# Fitting a nanobody to the helix of an OmpA-like domain

The nanobody covers one face of a helix on a bacterial OmpA-like domain-containing protein, along with the loop leading into that helix and parts of a nearby strand and loop. Nothing here has been measured: all structures and effects on binding are computer predictions.

Target sequence: MIDLPADILFDFDKAILRADAEQSLRKAAELLGSYPTAPVKVNGHTDGKGSDAYNDPLSLRRAQAVATWLKKNSGRGSTVAGLGKRRPVADNANADGSDNPDGRQRNRRVEIVIQPAAPKAATQE

Starting nanobody: QVQLQESGGGLVQAGGSLRLSCAASAANFSSYDMGWYRQAPGKERAAAAAAFSDGETIAADSVKGRFTISRDNAKNTVYLQMNSLKPEDTAVYYCAAWSPEDKDSAYWGQGTQVTVSS

This is the structural model for those sequences.
């Protein structure tokens, strides 16, 4: 599993890849090359600010941007999901209820998941 | 202060088509992002497609190539054209609007049922 911080990939509230995101994306593509037949899933995530209506499509748009880049620049296909704010990896707020910007930054991410090889029966039979 | 009203749902055979409409009462419709969400029985509501105020659209992988979202800012309306419908598309479809500048405000319609029979 490869976690890419959204802040290095995208400007605030954007889903267009920053020009300087390429180095991180090329490293991810190199790691995927070690698993050439494994299915790949790209999951977008946001922090806890905002509604599900805002966050779900943003996370999907971001995941699609990464998936499109991987296909164009390494030939690797993937499936995408936008998970919005529903899968945090860190607390969005501190225990006292105050904001936790470091936790929110960790939650703003795109995951590239290398999955176990798909069963042949699921795809060909 | 946005009110949304969906229409166009109904019963359809697998392989068929439906077109959903969402009429919005909004002073600044063109500044909102708009989307169609769906909730199948026993599932969480999830985005099916979105049309952003900057003109871009996105669709979930499960509906890509079959569903097309469009918007008409002059009529304050967003549409979902659903083709090649499958029984798994059966859900309540909700229209939603949100501002990119106010992430905590979102407006939802009451939903329209789509039922796809085999």
């Amino acid at each position: 599993m490869i976690d890419l911080p959204a802040d290095i990939l995208f400007d605030f509230d954007k889903a267009i890849l920053r020009a300087d995101a390429e180095q991180s994306l090329r490293k991810a593509a190199e790691l995927l090359g070690s698993y050439p037949t494994a299915p790949v899933k790209v999951n977008g995530h946001t922090d806890g600010k905002g509604s599900d209506a805002y966050n779900d499509p943003l996370s999907l748009r971001r995941a699609q941007a990464v998936a499109t880049w991987l296909k164009k620049n390494s030939g690797r296909g993937s499936t995408v999901a936008g998970l919005g704010k529903r899968r945090p990896v860190a607390d969005n707020a501190n225990a006292d209820g105050s904001d936790n910007p470091d936790g929110r930054q960790r939650n703003r991410r795109v995951e590239i998941v290398i999955q176990p090889a798909a069963p042949k029966a699921a795809t060909q039979e | 202060q946005v009110q949304l009203q969906e229409s166009g749902g109904g019963l359809v055979q697998a392989g068929g088509s439906l077109r959903l409409s969402c009429a919005a009462s909004a002073a600044n419709f063109s500044s909102y992002d708009m989307g169609w969400y769906r909730q199948a029985p026993g599932k969480e509501r999830a985005a099916a497609a979105a049309a952003f105020s900057d003109g871009e659209t996105i669709a979930a992988d499960s509906v890509k190539g079959r569903f097309t979202i469009s918007r008409d800012n002059a009529k304050n309306t967003v549409y979902l054209q659903m083709n090649s419908l499958k029984p798994e598309d059966t859900a309540v479809y909700y229209c939603a609007a949100w501002s990119p500048e106010d992430k905590d405000s979102a407006y939802w319609g009451q939903g329209t049922q789509v039922t796809v029979s085999s």

Numbering runs sequentially along each chain, without an antibody scheme. At the start, the binder's CDR2 loop lies against target Pro57, Leu60, Arg61 and Gln64, while CDR3 meets target Gly50, Ser51, Ala53 and Tyr54. Each round modifies the best design so far and is compared with it. Substituted residues always belong to the binder, and target residues are marked as such.

## The two ends of the covered helix

Round 1 makes E56D and P100A. Glu56 rests against target Arg61 in a salt bridge, and Pro100 brushes target Tyr54. Would this variant hurt the binder's grip?

No, it is predicted to improve it, and both substitutions are kept. Asp56 retains the salt bridge, and Ala100 still grazes the tyrosine. A shorter acid may hold the arginine with less freedom to move, but the unchanged contacts do not reveal which substitution helps.

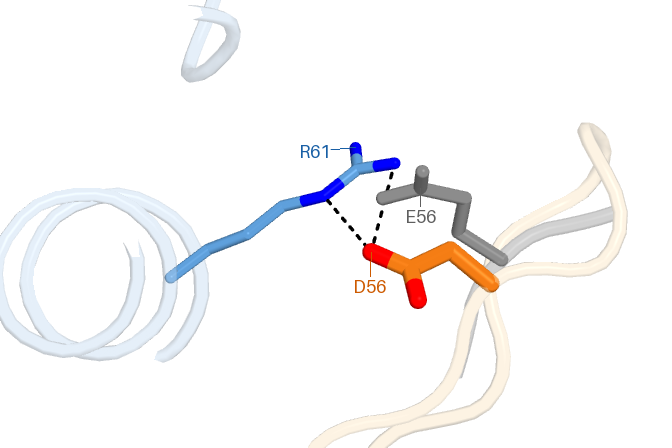
E56D is shown beside target Arg61, with the old side chain gray, the new one orange and the target blue, as in all close-ups. The close-ups each come from a single predicted structure, whose polar contacts are dashed; some don't hold up in repeat predictions, and the text doesn't count them.

In round 2, A100W and A106M replace alanines that lightly touch target Tyr54 and target Ser51 and Ala53, respectively. Is this bad news for binding?

Yes, predicted binding suffers badly, and no reliable placement of the binder emerges. A light contact need not mean spare room, and either larger side chain may crowd CDR3.

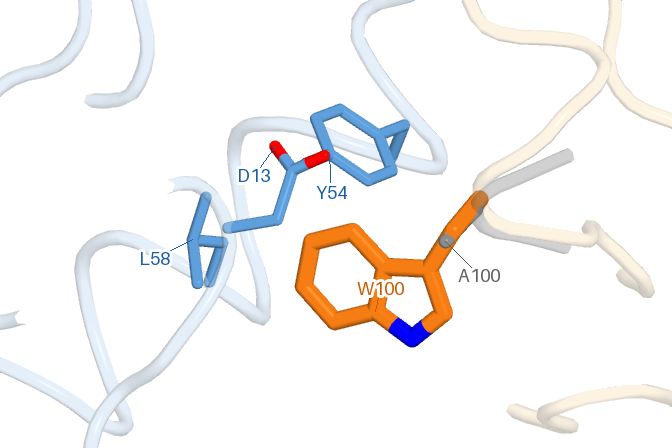
An overlay shows A100W near target Asp13, Tyr54 and Leu58.

Round 3 tries F52K and I58R. Phe52 lies against target Pro57 and Arg61, and Ile58 against target Leu60 and Arg61. What is the verdict?

Strongly detrimental, by prediction, with the binder's position left uncertain. The pair brings two positive charges toward an arginine while removing hydrophobic cover from the helix, which may be too much at once.

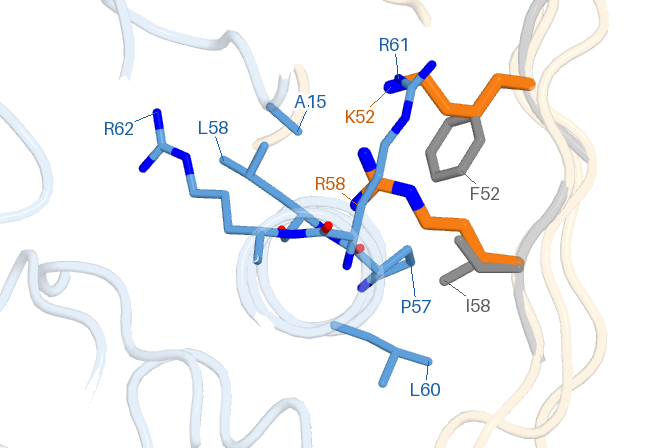
An overlay shows I58R and F52K near target Pro57, Leu60, Arg61 and Arg62.

Round 4 changes the same helix-facing residues with F52W and I58V. Would these weaken the hold on the target?

Yes, modelled binding falls sharply. The binder shifts, placing Trp52 on target Val113 and Val58 on target Pro39, while binder Asp61 loses its contact with target Thr79 and its hydrogen bond to the backbone of target Val80. Both replacements are hydrophobic, so shape probably matters here as well.

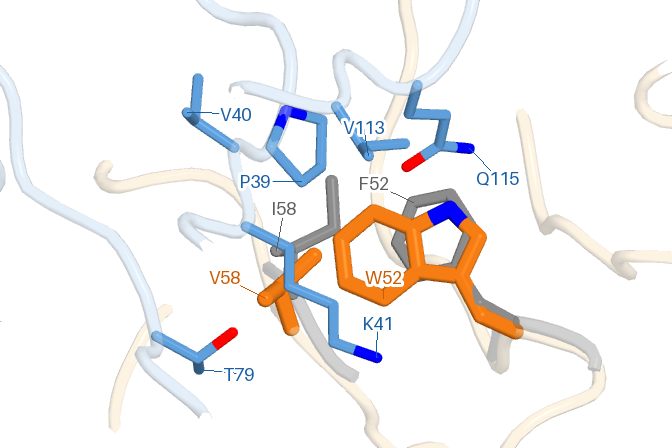
An overlay shows I58V and F52W with target Pro39, Thr79 and Val113.

## The target's Gly50 loop and the adjoining helix

Round 5 introduces S99K and S105R, where the serines only skim target Tyr54 and Ser51, respectively. Does that spell trouble for binding?

No, predicted binding rises, and both are carried forward. Neither new side chain makes a lasting target contact, though binder Ala47 now meets target Pro57. The effect may be indirect, through loop shape or overall charge; the contacts leave it unexplained.

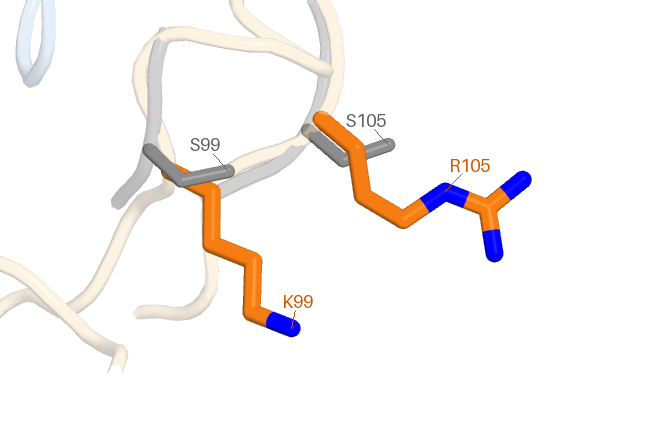
S99K and S105R are shown with no target residue close enough to draw.

Round 6 pairs F52T with D104P. Phe52 covers target Pro57 and Arg61, and Asp104 hydrogen-bonds to the backbone of target Gly50. How does the pair fare?

It is predicted to be very harmful, and the complex cannot be modelled with confidence. Threonine has little reach toward the helix, while proline lacks a hydrogen-bonding side chain and constrains the loop. Either could be responsible.

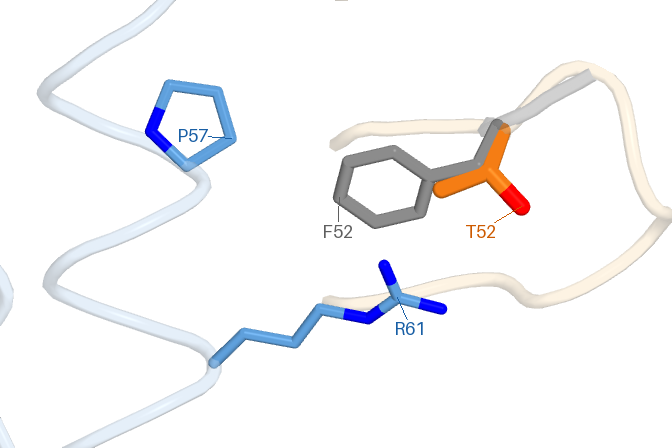
An overlay shows F52T near target Pro57 and Arg61.

Round 7 makes I58Y and K103L. Ile58 touches target Leu60, Arg61 and Gln64. Lys103 lies along target Lys49, Gly50 and Tyr54, and its backbone hydrogen-bonds to target Ser51. Would the grip loosen?

Yes, considerably, in a prediction that settles on no clear arrangement. Tyrosine may be too bulky for the helix face. Leucine could still make backbone bonds, but it lacks lysine's length and charge.

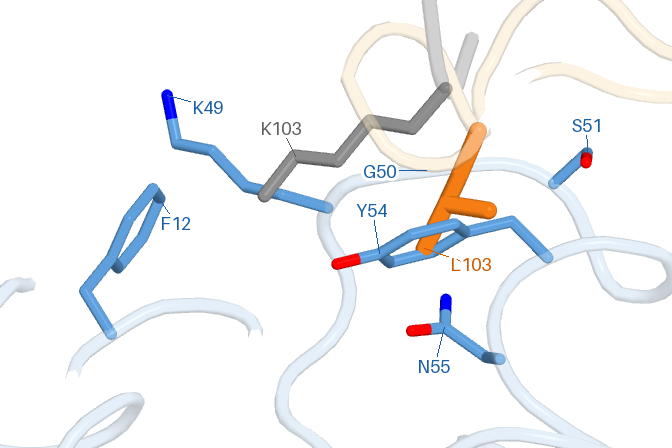
An overlay shows K103L near target Phe12, Lys49, Gly50, Ser51 and Tyr54.

In round 8, A50G and D104G replace Ala50, which touches target Pro57, and Asp104, which bonds to the backbone of target Gly50. Is this bad news?

Yes, computed binding drops steeply, and the binder finds no dependable position. Glycine removes both contacting side chains and loosens the backbone, plausibly weakening the hold on helix and loop together.

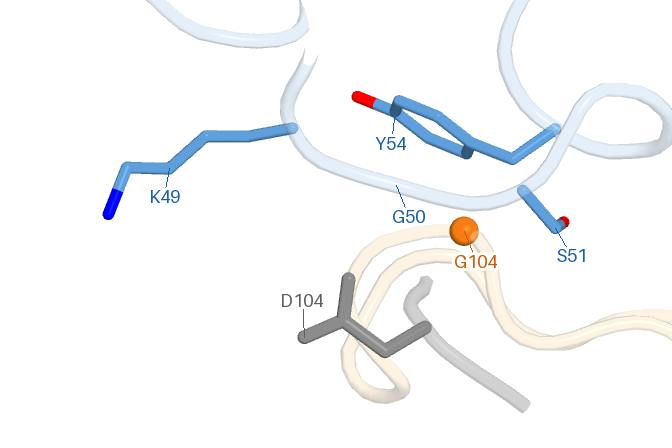
An overlay shows D104G near target Lys49, Gly50, Ser51 and Tyr54.

## Around target Ala53, Pro57 and Arg61

Round 9 tries D54E and A96F. Asp54 forms a salt bridge with target Arg61, and Ala96 just reaches target Ala53. What is the verdict?

Highly detrimental in the model, which gives no trustworthy complex. Glutamate preserves the charge but may misplace it. Phenylalanine may also be too large for a spot beside binder Tyr37 and Trp108, which already touch target Ala53.

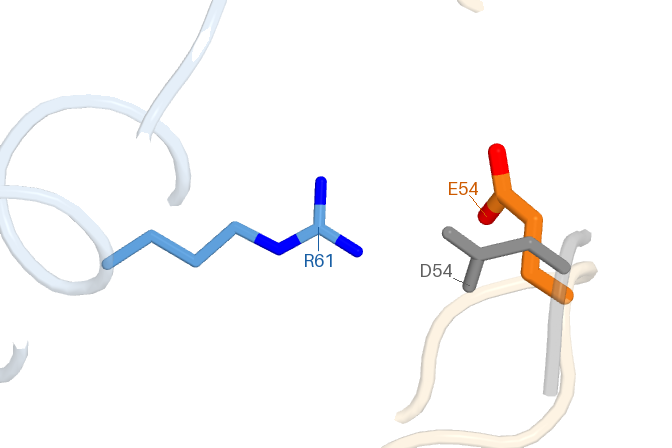
D54E is shown beside target Arg61.

Round 10 makes A96L and A106G. Both alanines graze target Ala53, and Ala106 also grazes target Ser51. Would this variant hurt binding?

Yes, a large loss is predicted, with no well-defined docking. A second bulky residue at 96 strengthens the suspicion of crowding, although glycine at 106 could separately unsettle the base of CDR3.

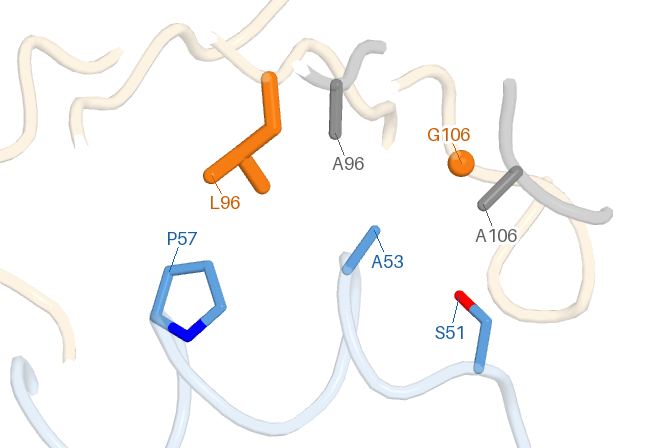
A96L and A106G are shown near target Ser51, Ala53 and Pro57.

Round 11 combines F52T and D56L. Phe52 rests on target Pro57 and Arg61, and Asp56 is salt-bridged to that arginine. Is binding in trouble?

Yes, predicted binding suffers heavily, and the binder's placement is unresolved. Leucine cannot form the salt bridge, and threonine offers less surface, so target Arg61 probably loses support from both positions.

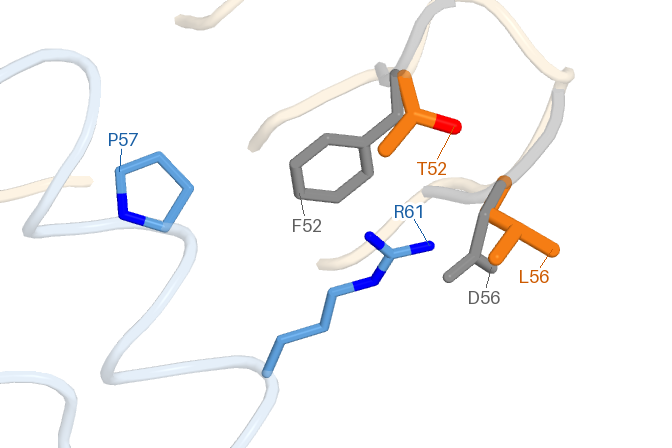
An overlay shows F52T and D56L near target Pro57 and Arg61.

Round 12 brings together F52K and D104E. Phe52 contacts target Pro57 and Arg61, while Asp104 bonds to the backbone of target Gly50. What is the verdict here?

Beneficial, by prediction, and both substitutions stay. Glu104 keeps the hydrogen bond and also rests against target Gly50. Lys52 lies along target Arg61 despite their like charges. Binder Asp56 trades its close packing with that arginine for a backbone hydrogen bond and keeps the salt bridge, while binder Ala47 leaves target Pro57.

The longer acid may fit the loop better, and Asp56 may offset the lysine's charge, but neither substitution can be credited alone. F52K also appears in round 3, which suggests that the loss there depends on I58R or on the surrounding sequence.

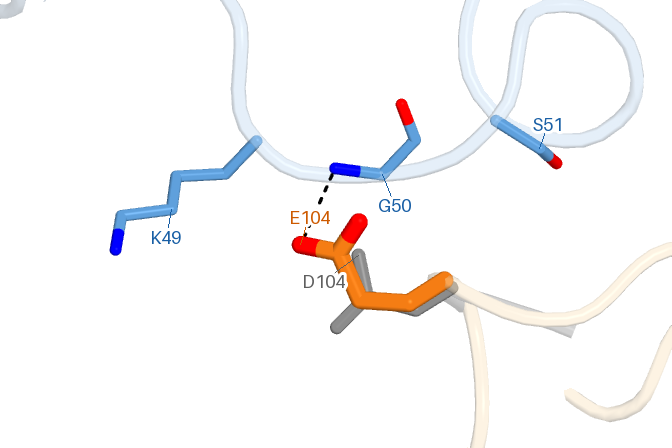
D104E is shown beside target Lys49, Gly50 and Ser51.

Round 13 makes A50S and A96Y, replacing alanines that touch target Pro57 and graze target Ala53, respectively. Would the hold weaken?

Yes, markedly, according to a model that cannot place the binder reliably. Serine brings a hydroxyl to a nonpolar contact, and tyrosine again puts bulk at 96.

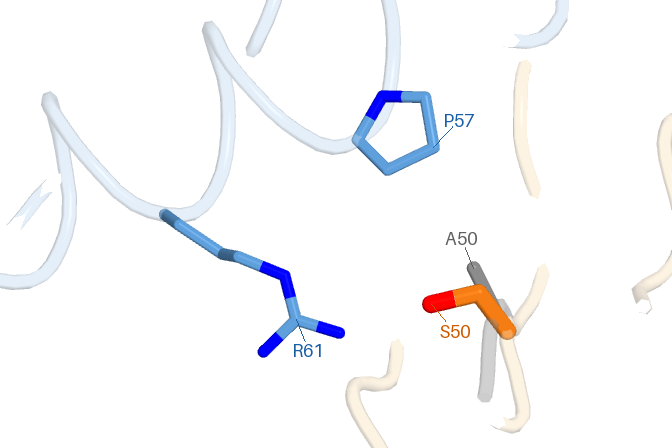
An overlay shows A50S near target Pro57 and Arg61.

## The CDR3 tip and the CDR2 edge

Round 14 tries K103M and E104T. Lys103 lies against target Gly50 and Tyr54, with backbone bonds to target Ser51, and Glu104 touches and hydrogen-bonds to target Gly50. Is this bad news for binding?

Yes, expected binding falls a long way, and no convincing complex forms. Methionine mimics lysine's shape without its charge, and threonine is probably too short to reach as glutamate does.

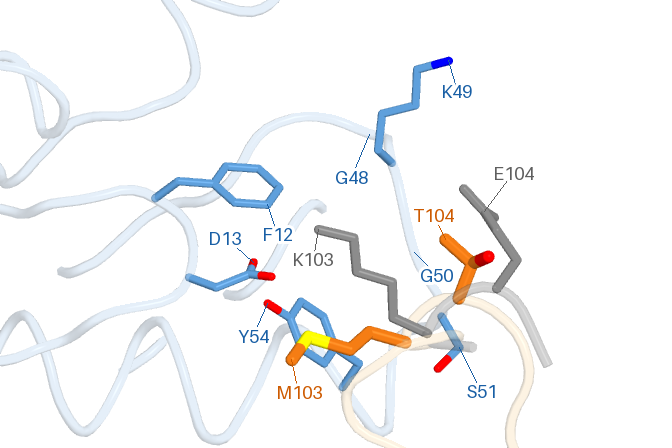
An overlay shows K103M and E104T near target Asp13, Gly50, Ser51 and Tyr54.

Round 15 pairs K52Y with K103D. Lys52 flanks target Arg61, and Lys103 holds target Gly50, Ser51 and Tyr54. What is the verdict?

Severely detrimental, as modelled, with the docking uncertain. Asp103 may be repelled by target Asp13, which forms a salt bridge with Lys103 in the starting design. Tyr52 removes a like-charge pairing, but any benefit is hidden.

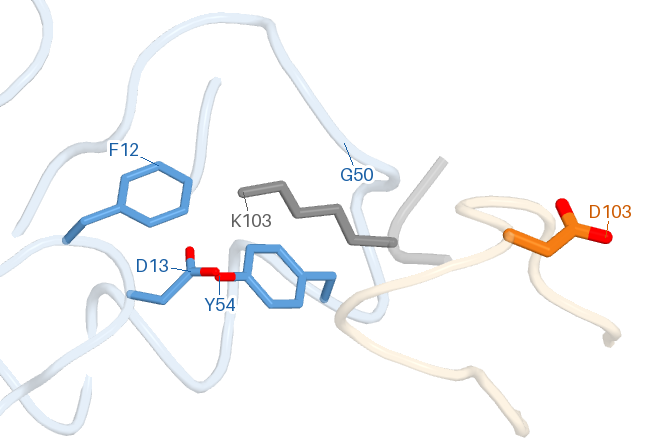
An overlay shows K103D near target Phe12, Asp13, Gly50 and Tyr54.

In round 16, D56W and E104Q replace Asp56, salt-bridged and backbone-bonded to target Arg61, and Glu104, bonded to target Gly50. Would the grip suffer?

Yes, it is predicted to weaken greatly, and the binder shifts. Trp56 leans on target Arg61 without a salt bridge, and Gln104 only brushes target Lys49, Gly50 and Ser51. Binder Lys52 leaves the arginine, and binder Ala47 loses a backbone bond to target Asp56. The acids may help fix the binder's orientation.

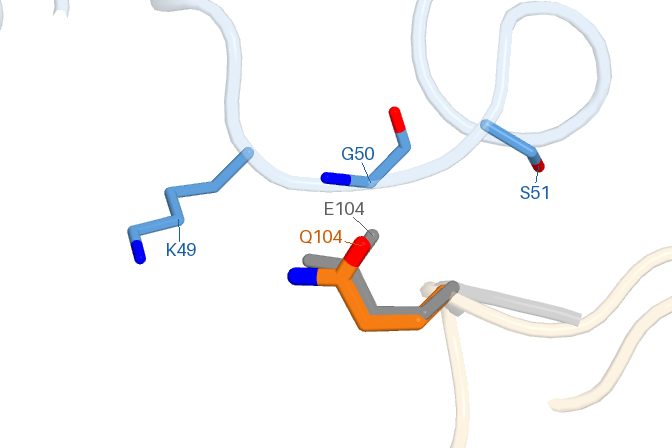
E104Q is shown beside target Lys49, Gly50 and Ser51.

Round 17 makes K103F and E104T, at the lysine holding target Gly50, Ser51 and Tyr54 and the glutamate bonded to target Gly50. Is that bad for binding?

Yes, the predicted loss is large. Phe103 keeps the backbone bonds and lies against target Lys49, Gly50 and Tyr54, but Thr104 loses the hydrogen bond. Binder Thr57 and Ala59 gain backbone bonds to target Arg61 and Gln64, respectively, while binder Lys52 lets go of the arginine and binder Asp56 loses its backbone bond to it. The new contacts apparently cannot replace those lost.

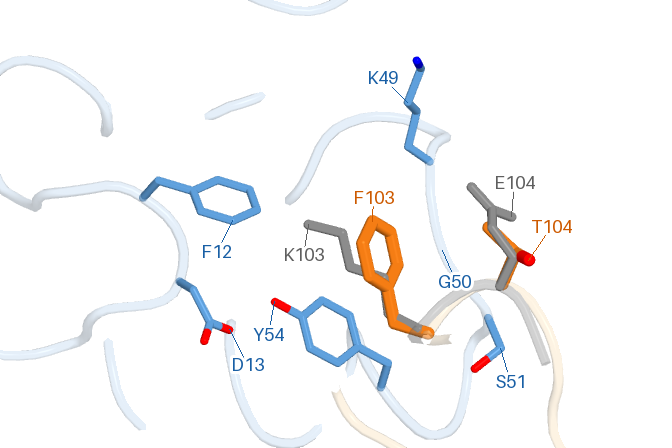
K103F and E104T are shown near target Asp13, Lys49, Gly50, Ser51 and Tyr54.

Round 18 tries D56V and A96W. Asp56 pairs with target Arg61, and Ala96 skims target Ala53. What is the verdict?

Strongly detrimental, by prediction. The binder docks differently, with Trp96 on target Pro36 and Thr37 and Val56 lacking any stable contact. Losing the salt bridge and crowding position 96 could each disfavor the original site.

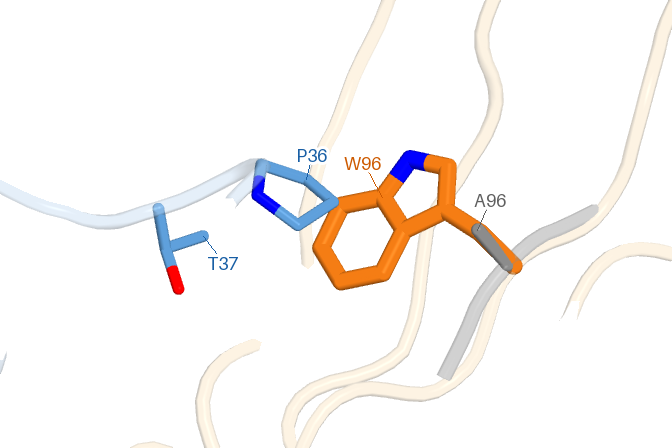
An overlay shows A96W beside target Pro36 and Thr37.

## What the target wants from a binder

The best design overall comes from round 12 and carries F52K, E56D, S99K, P100A, D104E and S105R. It is predicted to bind far better than the start, with a confidently modelled interface.

Final nanobody: QVQLQESGGGLVQAGGSLRLSCAASAANFSSYDMGWYRQAPGKERAAAAAAKSDGDTIAADSVKGRFTISRDNAKNTVYLQMNSLKPEDTAVYYCAAWKAEDKERAYWGQGTQVTVSS

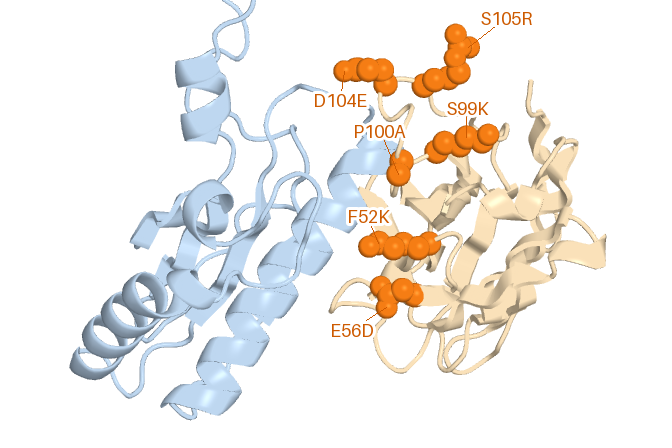
The final complex shows the target in pale blue, the binder in pale orange and the side chains that differ from the start as orange spheres.

Because substitutions come in pairs, the lessons for single positions are inferences. Along the helix, the predictions favor an acid at binder position 56 for target Arg61, isoleucine at 58 against target Leu60, Arg61 and Gln64, and alanine at 50 against target Pro57. Position 52 accommodates phenylalanine or, alongside Glu104, lysine. At the target's Gly50 loop, they favor lysine at 103 and an acid at 104, with glutamate in the best design.

Several binder residues carry the interface without ever being varied. The aromatic Tyr37, Trp98 and Trp108 gather around target Ala53, with Trp98 also covering target Tyr54 and Pro57. Glu44 forms salt bridges with target Arg86 and Arg87, Asp61 bonds to the backbone of target Val80, and Lys64 bonds to target Gln64.

The predictions tolerate long basic side chains at 99 and 105, which make no steady target contact. They argue against bulk at 96, replacing the alanines at 50 and 106, disturbing Ile58 or Lys103, and removing the negative charge at 56 or 104.